# Fitting a minibinder to a CDI immunity protein

The starting design is an 85-residue helical minibinder set against a CDI immunity protein domain-containing protein from Bacillota.

Target: MALNEKNYELVNEFMEQVCRLASLNSPRLFIDALKGFTLDKGIGGDGWWVTTEFFEAATMTESDIEYLGGRKFDGVVFDEAFNMSEPPTTLLSYQEFYDVLCEYVEKAIKDKDASFQDEAREYLHLFKGNHNLN

Starting design: MYPLKEVLDQIVEVNRRLGHNNHLKMKVAYRRALKEYGGQFTEEELREIVRAFAEALGLSEAAENKVFEDVLELAKKAAKAAGLN

The binder's second helix makes most of the contacts. Its H23 and K27 meet target D79, L24 rests among target E53, F55 and Y67, and R32 pairs with target E66. Binder V12, R16, Y30 and R31 line the target loop from A81 to P87.

Every structure and binding outcome here comes from computation, not measurement. Each trial mutates the baseline, the best design so far. Mutated residues are the binder's, and their contact partners are the target's.

## Trial 1

Q: V12 touches M84, L24 sits among E53, F55 and Y67, and R32 pairs with E66. Is V12->Q + L24->F + R32->K predicted to bind more strongly or more weakly than the baseline?

A: Much more weakly, with no reliable placement. Glutamine may suit greasy M84 poorly, and lysine may pair less well with E66, but neither is tested alone.

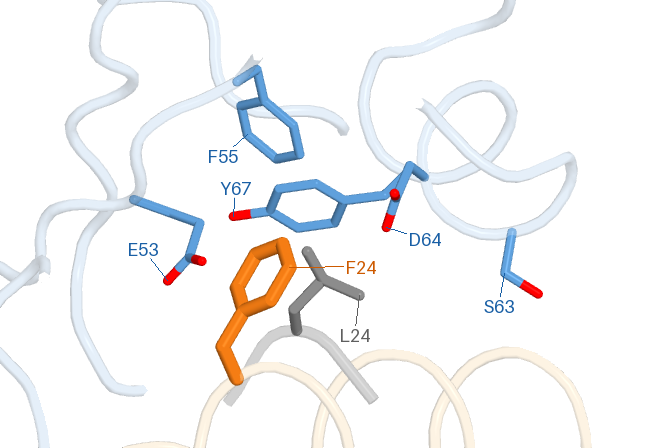
L24->F near target E53, F55 and Y67, with the old side chain gray, the new one orange and target residues blue. Throughout, dashed lines are the polar contacts of just the one model drawn; the text follows the consensus of the predictions, so the two can differ.

## Trial 2

Q: N21 touches G45 and L24 lies against E53, F55 and Y67, while P3 and A29 lack steady partners. Does P3->L + N21->S + L24->Y + A29->V gain or lose predicted affinity?

A: It gains, and becomes the baseline. Y24 keeps leucine's neighbours and hydrogen-bonds to D64, while the other new residues make no steady contact. Binder K27 gains a bond to target E80's backbone, though binder H23 loses contacts. A ring with a polar tip plausibly suits this aromatic, acidic patch, but the four mutations share the credit.

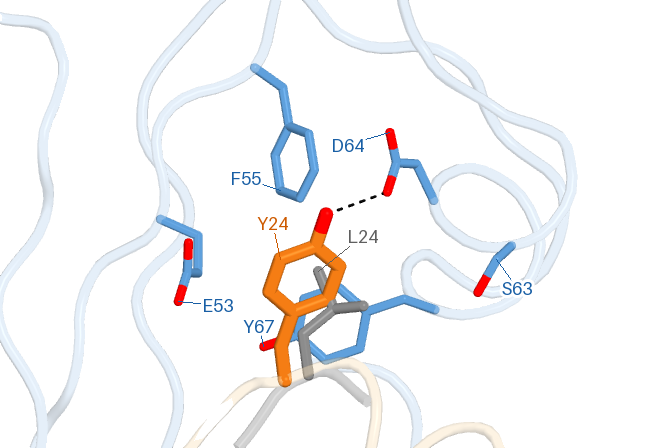
L24->Y beside target E53, F55, D64 and Y67.

## Trial 3

Q: I11 has no steady partner, Y24 bonds to D64, and R31 bonds to Y67's backbone while lying along S85 to P87. True or false: I11->V + Y24->R + R31->L weakens predicted binding.

A: True, greatly, and the docking becomes uncertain. Giving up two hydrogen-bonding side chains together may be too costly.

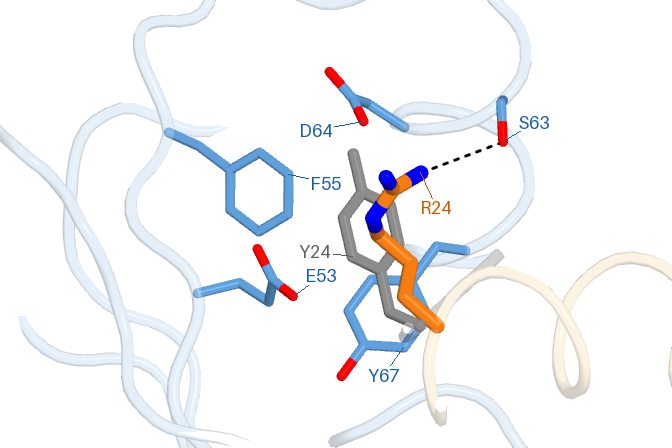
Y24->R beside target E53, D64 and Y67.

## Trial 4

Q: Y24 bonds to D64, Y30 rests against M84, and R32 pairs with E66. Could Y24->M + Y30->V + R32->K cost the binder some modelled grip?

A: Yes, a great deal, leaving no dependable fit. Methionine cannot replace the hydroxyl's bond, and valine may be too short to reach M84.

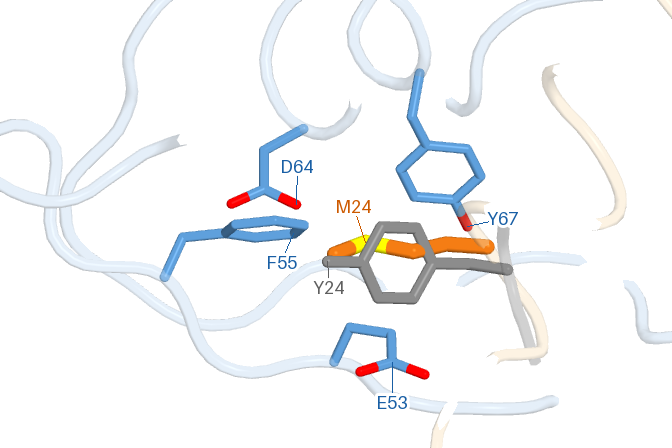
Y24->M near target F55, D64 and Y67.

## Trial 5

Q: K27 forms a salt bridge with D79 and bonds to the backbone of E80 and N83. Y24 meets D64, and Y30 meets M84. Does Y24->M + K27->R + Y30->I compromise predicted binding?

A: Yes, severely, and the model cannot place the binder. Arginine keeps the charge, but its broad tip may not fit lysine's niche. Both other mutations also remove rings.

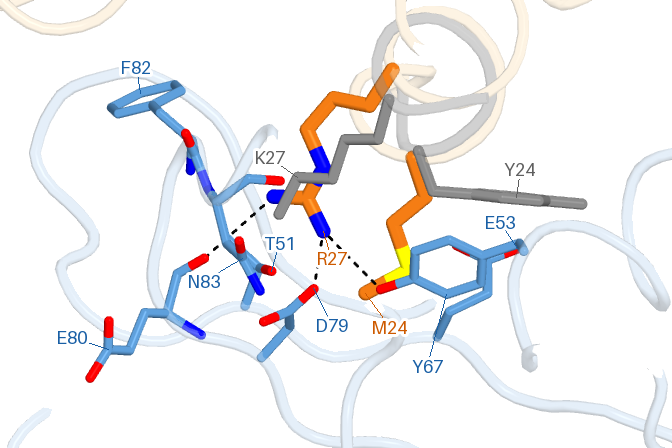
K27->R and Y24->M near target Y67, D79, E80 and N83.

## Trial 6

Q: K27 pairs with D79, V28 touches E66 and Y67, and R31 bonds to Y67's backbone. Is K27->W + V28->Y + R31->K expected to be a stronger binder or a weaker one?

A: A far weaker one, without a settled position. Tryptophan cannot form the salt bridge, and two new rings may crowd the interface.

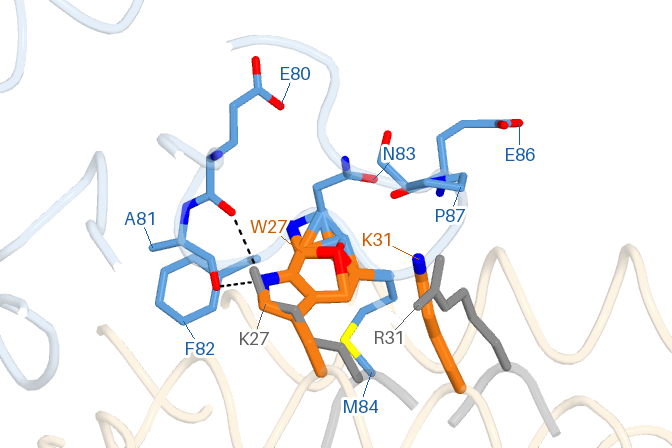
K27->W and R31->K along target E80 to P87.

## Trial 7

Q: Y24 bonds to D64, R32 pairs with E66, and L34 grazes S85. Does Y24->K + R32->I + L34->A gain or lose computed affinity?

A: It loses heavily, and no trustworthy complex emerges. Lysine could complement the acids near position 24, but that probably cannot offset losing a ring and a salt bridge.

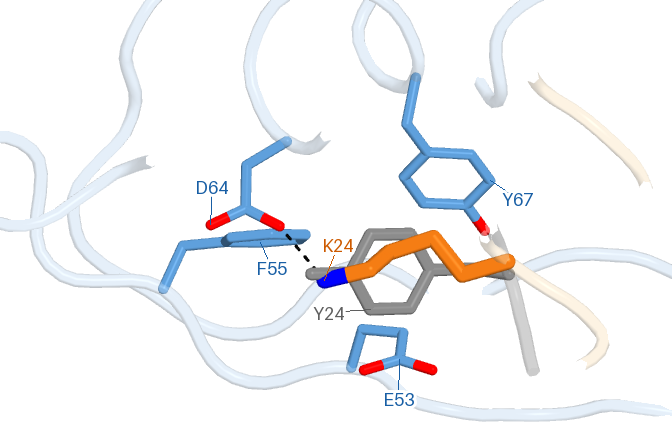
Y24->K beside target E53, D64 and Y67.

## Trial 8

Q: Y24 bonds to D64, K25 brushes S63 and D64, and Y30 touches M84. True or false: Y24->I + K25->H + Y30->W makes a weaker predicted binder.

A: True, by a wide margin, with the placement in doubt. Dropping both a hydroxyl and a positive charge beside D64 may be responsible, as may tryptophan's bulk.

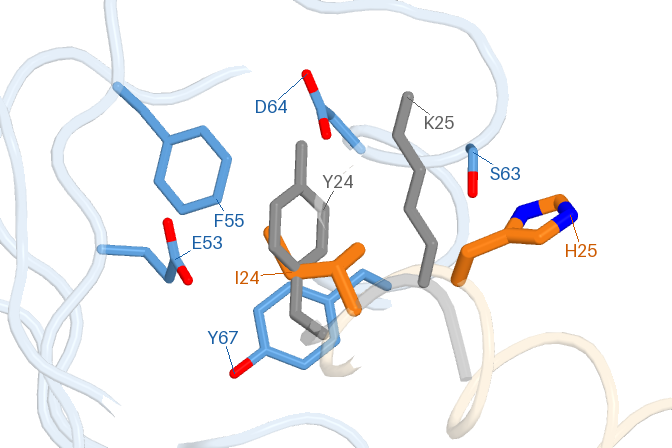
Y24->I and K25->H near target S63, D64 and Y67.

## Trial 9

Q: Y24 meets D64, K27 pairs with D79, M26 skims M84, and Y30 rests against it. Could Y24->W + M26->W + K27->H + Y30->I loosen the modelled grip?

A: Yes, sharply, and no convincing arrangement remains. Histidine, shorter and mostly neutral, seems a poor substitute for lysine, and the tryptophans demand room.

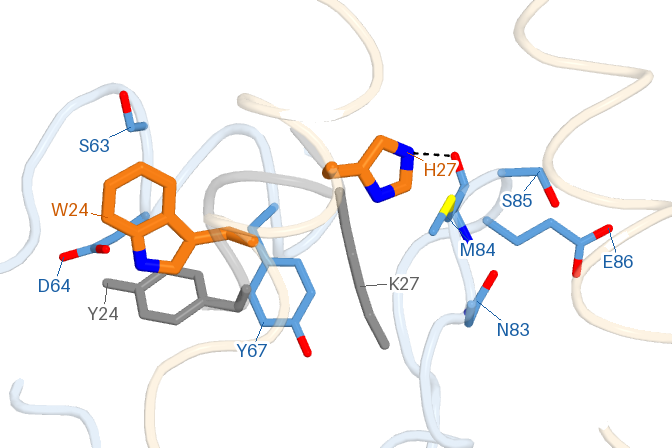
Y24->W and K27->H near target D64, Y67 and N83.

## Trial 10

Q: Y24 bonds to D64 and R32 pairs with E66, while M26 and L34 lightly touch M84 and S85, respectively. Does Y24->N + M26->Y + R32->L + L34->T compromise predicted binding?

A: Yes, badly, leaving the docking unresolved. Asparagine is polar but probably too small to replace tyrosine, and leucine cannot pair with an acid.

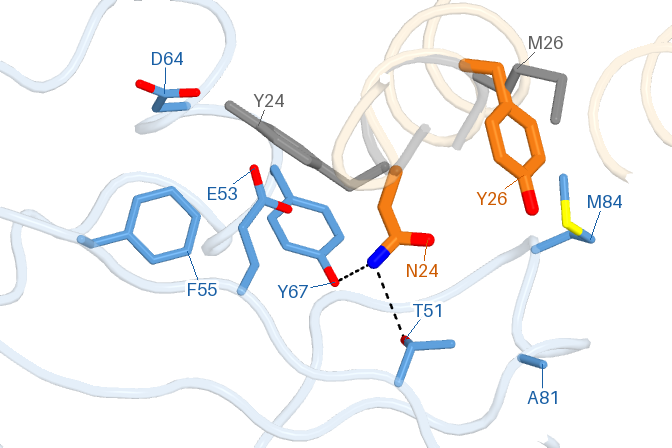
Y24->N and M26->Y near target D64, Y67 and M84.

## Trial 11

Q: R31 contacts Y67 and S85 to P87, while G39 and K80 have no steady partners. Is R31->Q + G39->D + K80->R predicted to bind more strongly or more weakly?

A: Far more weakly, with no secure placement. Glutamine has less reach than arginine, but replacing a loop glycine could also strain the binder's fold.

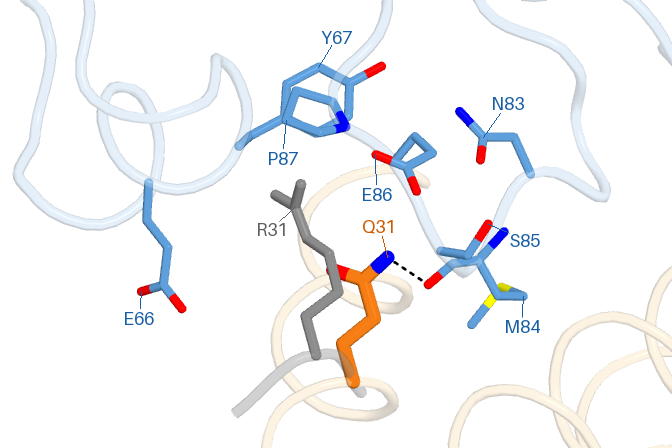
R31->Q near target Y67, S85 and P87.

## Trial 12

Q: Y24 bonds to D64, R31 bonds to Y67's backbone, and D70 has no steady partner. Does Y24->R + R31->Q + D70->R gain or lose predicted affinity?

A: It loses, plainly though not drastically. The binder shifts, with R24 forming salt bridges to E53 and D64, Q31 bonding to the backbone of M84 and S85, and R70 staying free. Binder K27 loses its bond to target E80. Matching charges apparently does not guarantee a better fit.

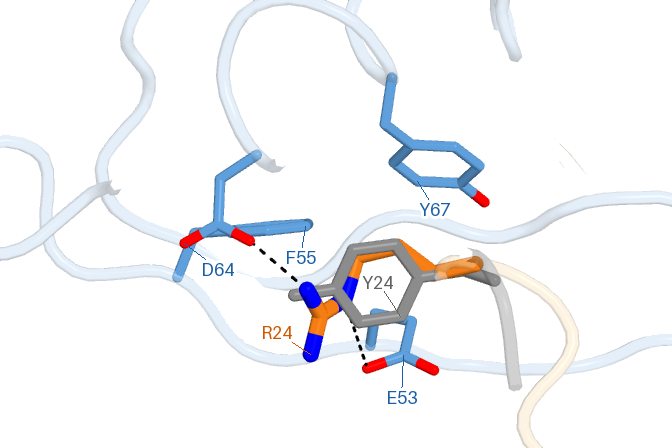
Y24->R among target E53, F55, D64 and Y67.

## Trial 13

Q: R16 bonds to A81's backbone, Y24 to D64 and R31 to Y67's backbone, while M26 grazes M84. True or false: R16->A + Y24->F + M26->I + R31->V weakens computed binding.

A: True, markedly, and the binder finds no clear position. Phenylalanine keeps the ring, but none of these replacements can hydrogen-bond through its side chain, which may explain the loss.

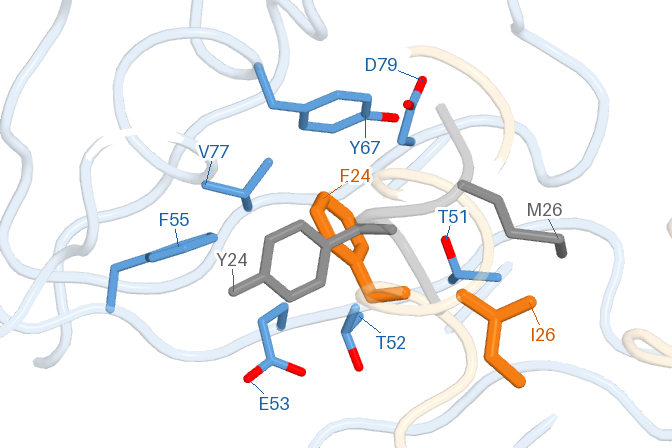
Y24->F and M26->I near target E53, F55, Y67 and D79.

## Trial 14

Q: Y24 bonds to D64 and R31 to Y67's backbone, while N15 and Q40 lack steady partners. Could N15->L + Y24->R + R31->L + Q40->A cost some predicted grip?

A: Yes, a lot. R24 again bridges E53 and D64 but leaves F55, L31 touches only S85, and L15 and A40 stay free. Reduced packing may outweigh the new salt bridges.

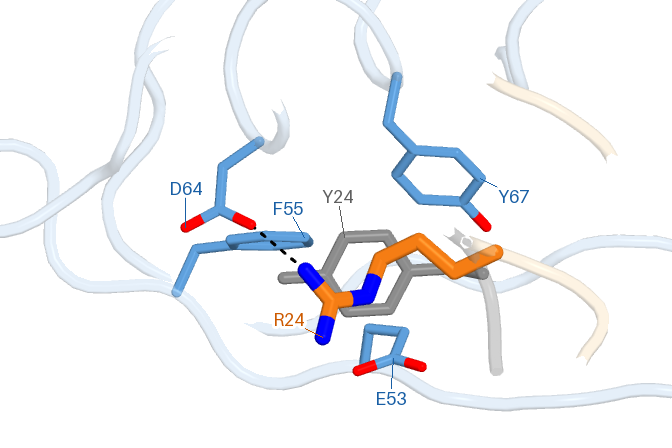
Y24->R near target E53, F55, D64 and Y67.

## Trial 15

Q: Y30 rests against M84, R31 contacts Y67 and S85 to P87, and F41 has no steady partner. Does Y30->H + R31->L + F41->V compromise predicted binding?

A: No, it strengthens it, and this becomes the baseline. H30 stays against M84, L31 touches S85, and V41 is free. Binder S21 now bonds to target D46 and binder H23 to target G44's backbone, although binder V28 leaves target E66 and Y67. A slight reseating may explain the gain. Since L31 also appears in trials 3 and 14, those losses may owe more to replacing Y24.

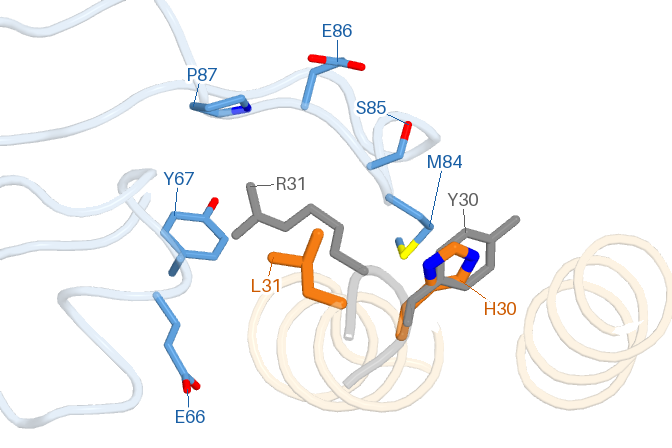
R31->L and Y30->H near target Y67, M84 and S85.

## Trial 16

Q: Binder E36, Q40 and K66 have no steady target contacts. Is E36->K + Q40->T + K66->E expected to be a stronger binder or a weaker one?

A: A stronger one, and it becomes the baseline. The new residues also make no steady contact, while binder H23 and M26 lose some. The contacts do not explain this gain.

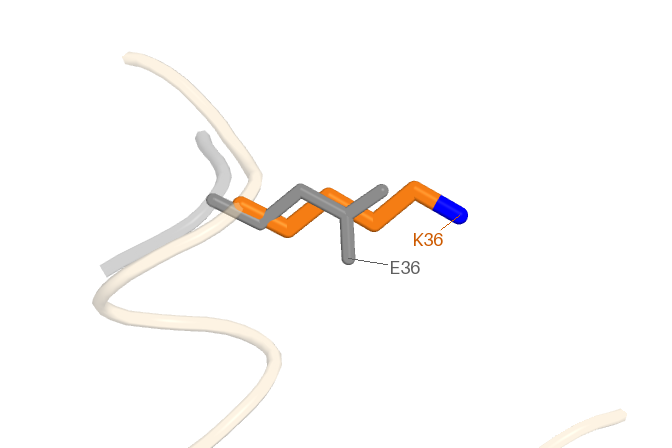
E36->K, with no target residue close enough to be drawn.

## Trial 17

Q: G19 grazes D46, H20 bonds to it through the backbone, and K27 pairs with D79 and bonds to the backbone of N83 and E86. Does G19->R + H20->R + K27->Y gain or lose predicted affinity?

A: It loses a great deal, with no credible docking. Tyrosine removes the charge facing D79, and replacing glycine may distort the binder's loop.

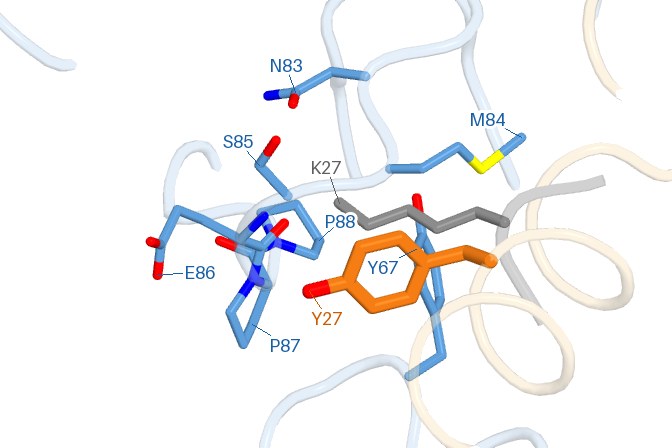
K27->Y near target Y67, N83, M84 and E86.

## What this target wants

The best design comes from trial 16 and carries the mutations of trials 2, 15 and 16. It is predicted to bind far better than the start, with a confidently modelled interface.

Final design: MYLLKEVLDQIVEVNRRLGHSNHYKMKVVHLRALKKYGGTVTEEELREIVRAFAEALGLSEAAENEVFEDVLELAKKAAKAAGLN

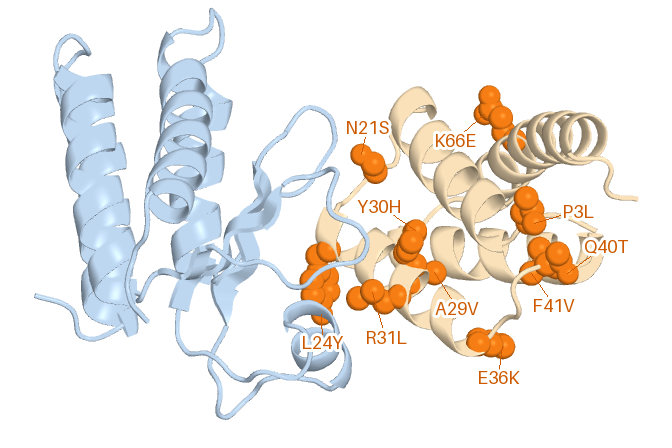
The final complex, with the target pale blue, the binder pale orange and side chains that differ from the start as orange spheres.

The predictions favor tyrosine at binder position 24, its ring against target Y67 and its hydroxyl at D64. They favor lysine at 27, reaching target D79 and nearby backbone, and arginine at 32, pairing with target E66. Every variant replacing Y24, K27 or R32 fares worse, though always alongside other mutations.

Around these, binder H23 hydrogen-bonds to target D79, the H20 backbone and S21 hold target D46, and binder R16 bonds to target A81's backbone. A ring at 30, tyrosine or histidine, covers target M84, and leucine can serve at 31 beside target S85.

The predictions argue against crowding the second helix with extra bulky rings, stripping away its charged partners for the target's acids, or trading Y24 for a positive charge merely because acids lie nearby.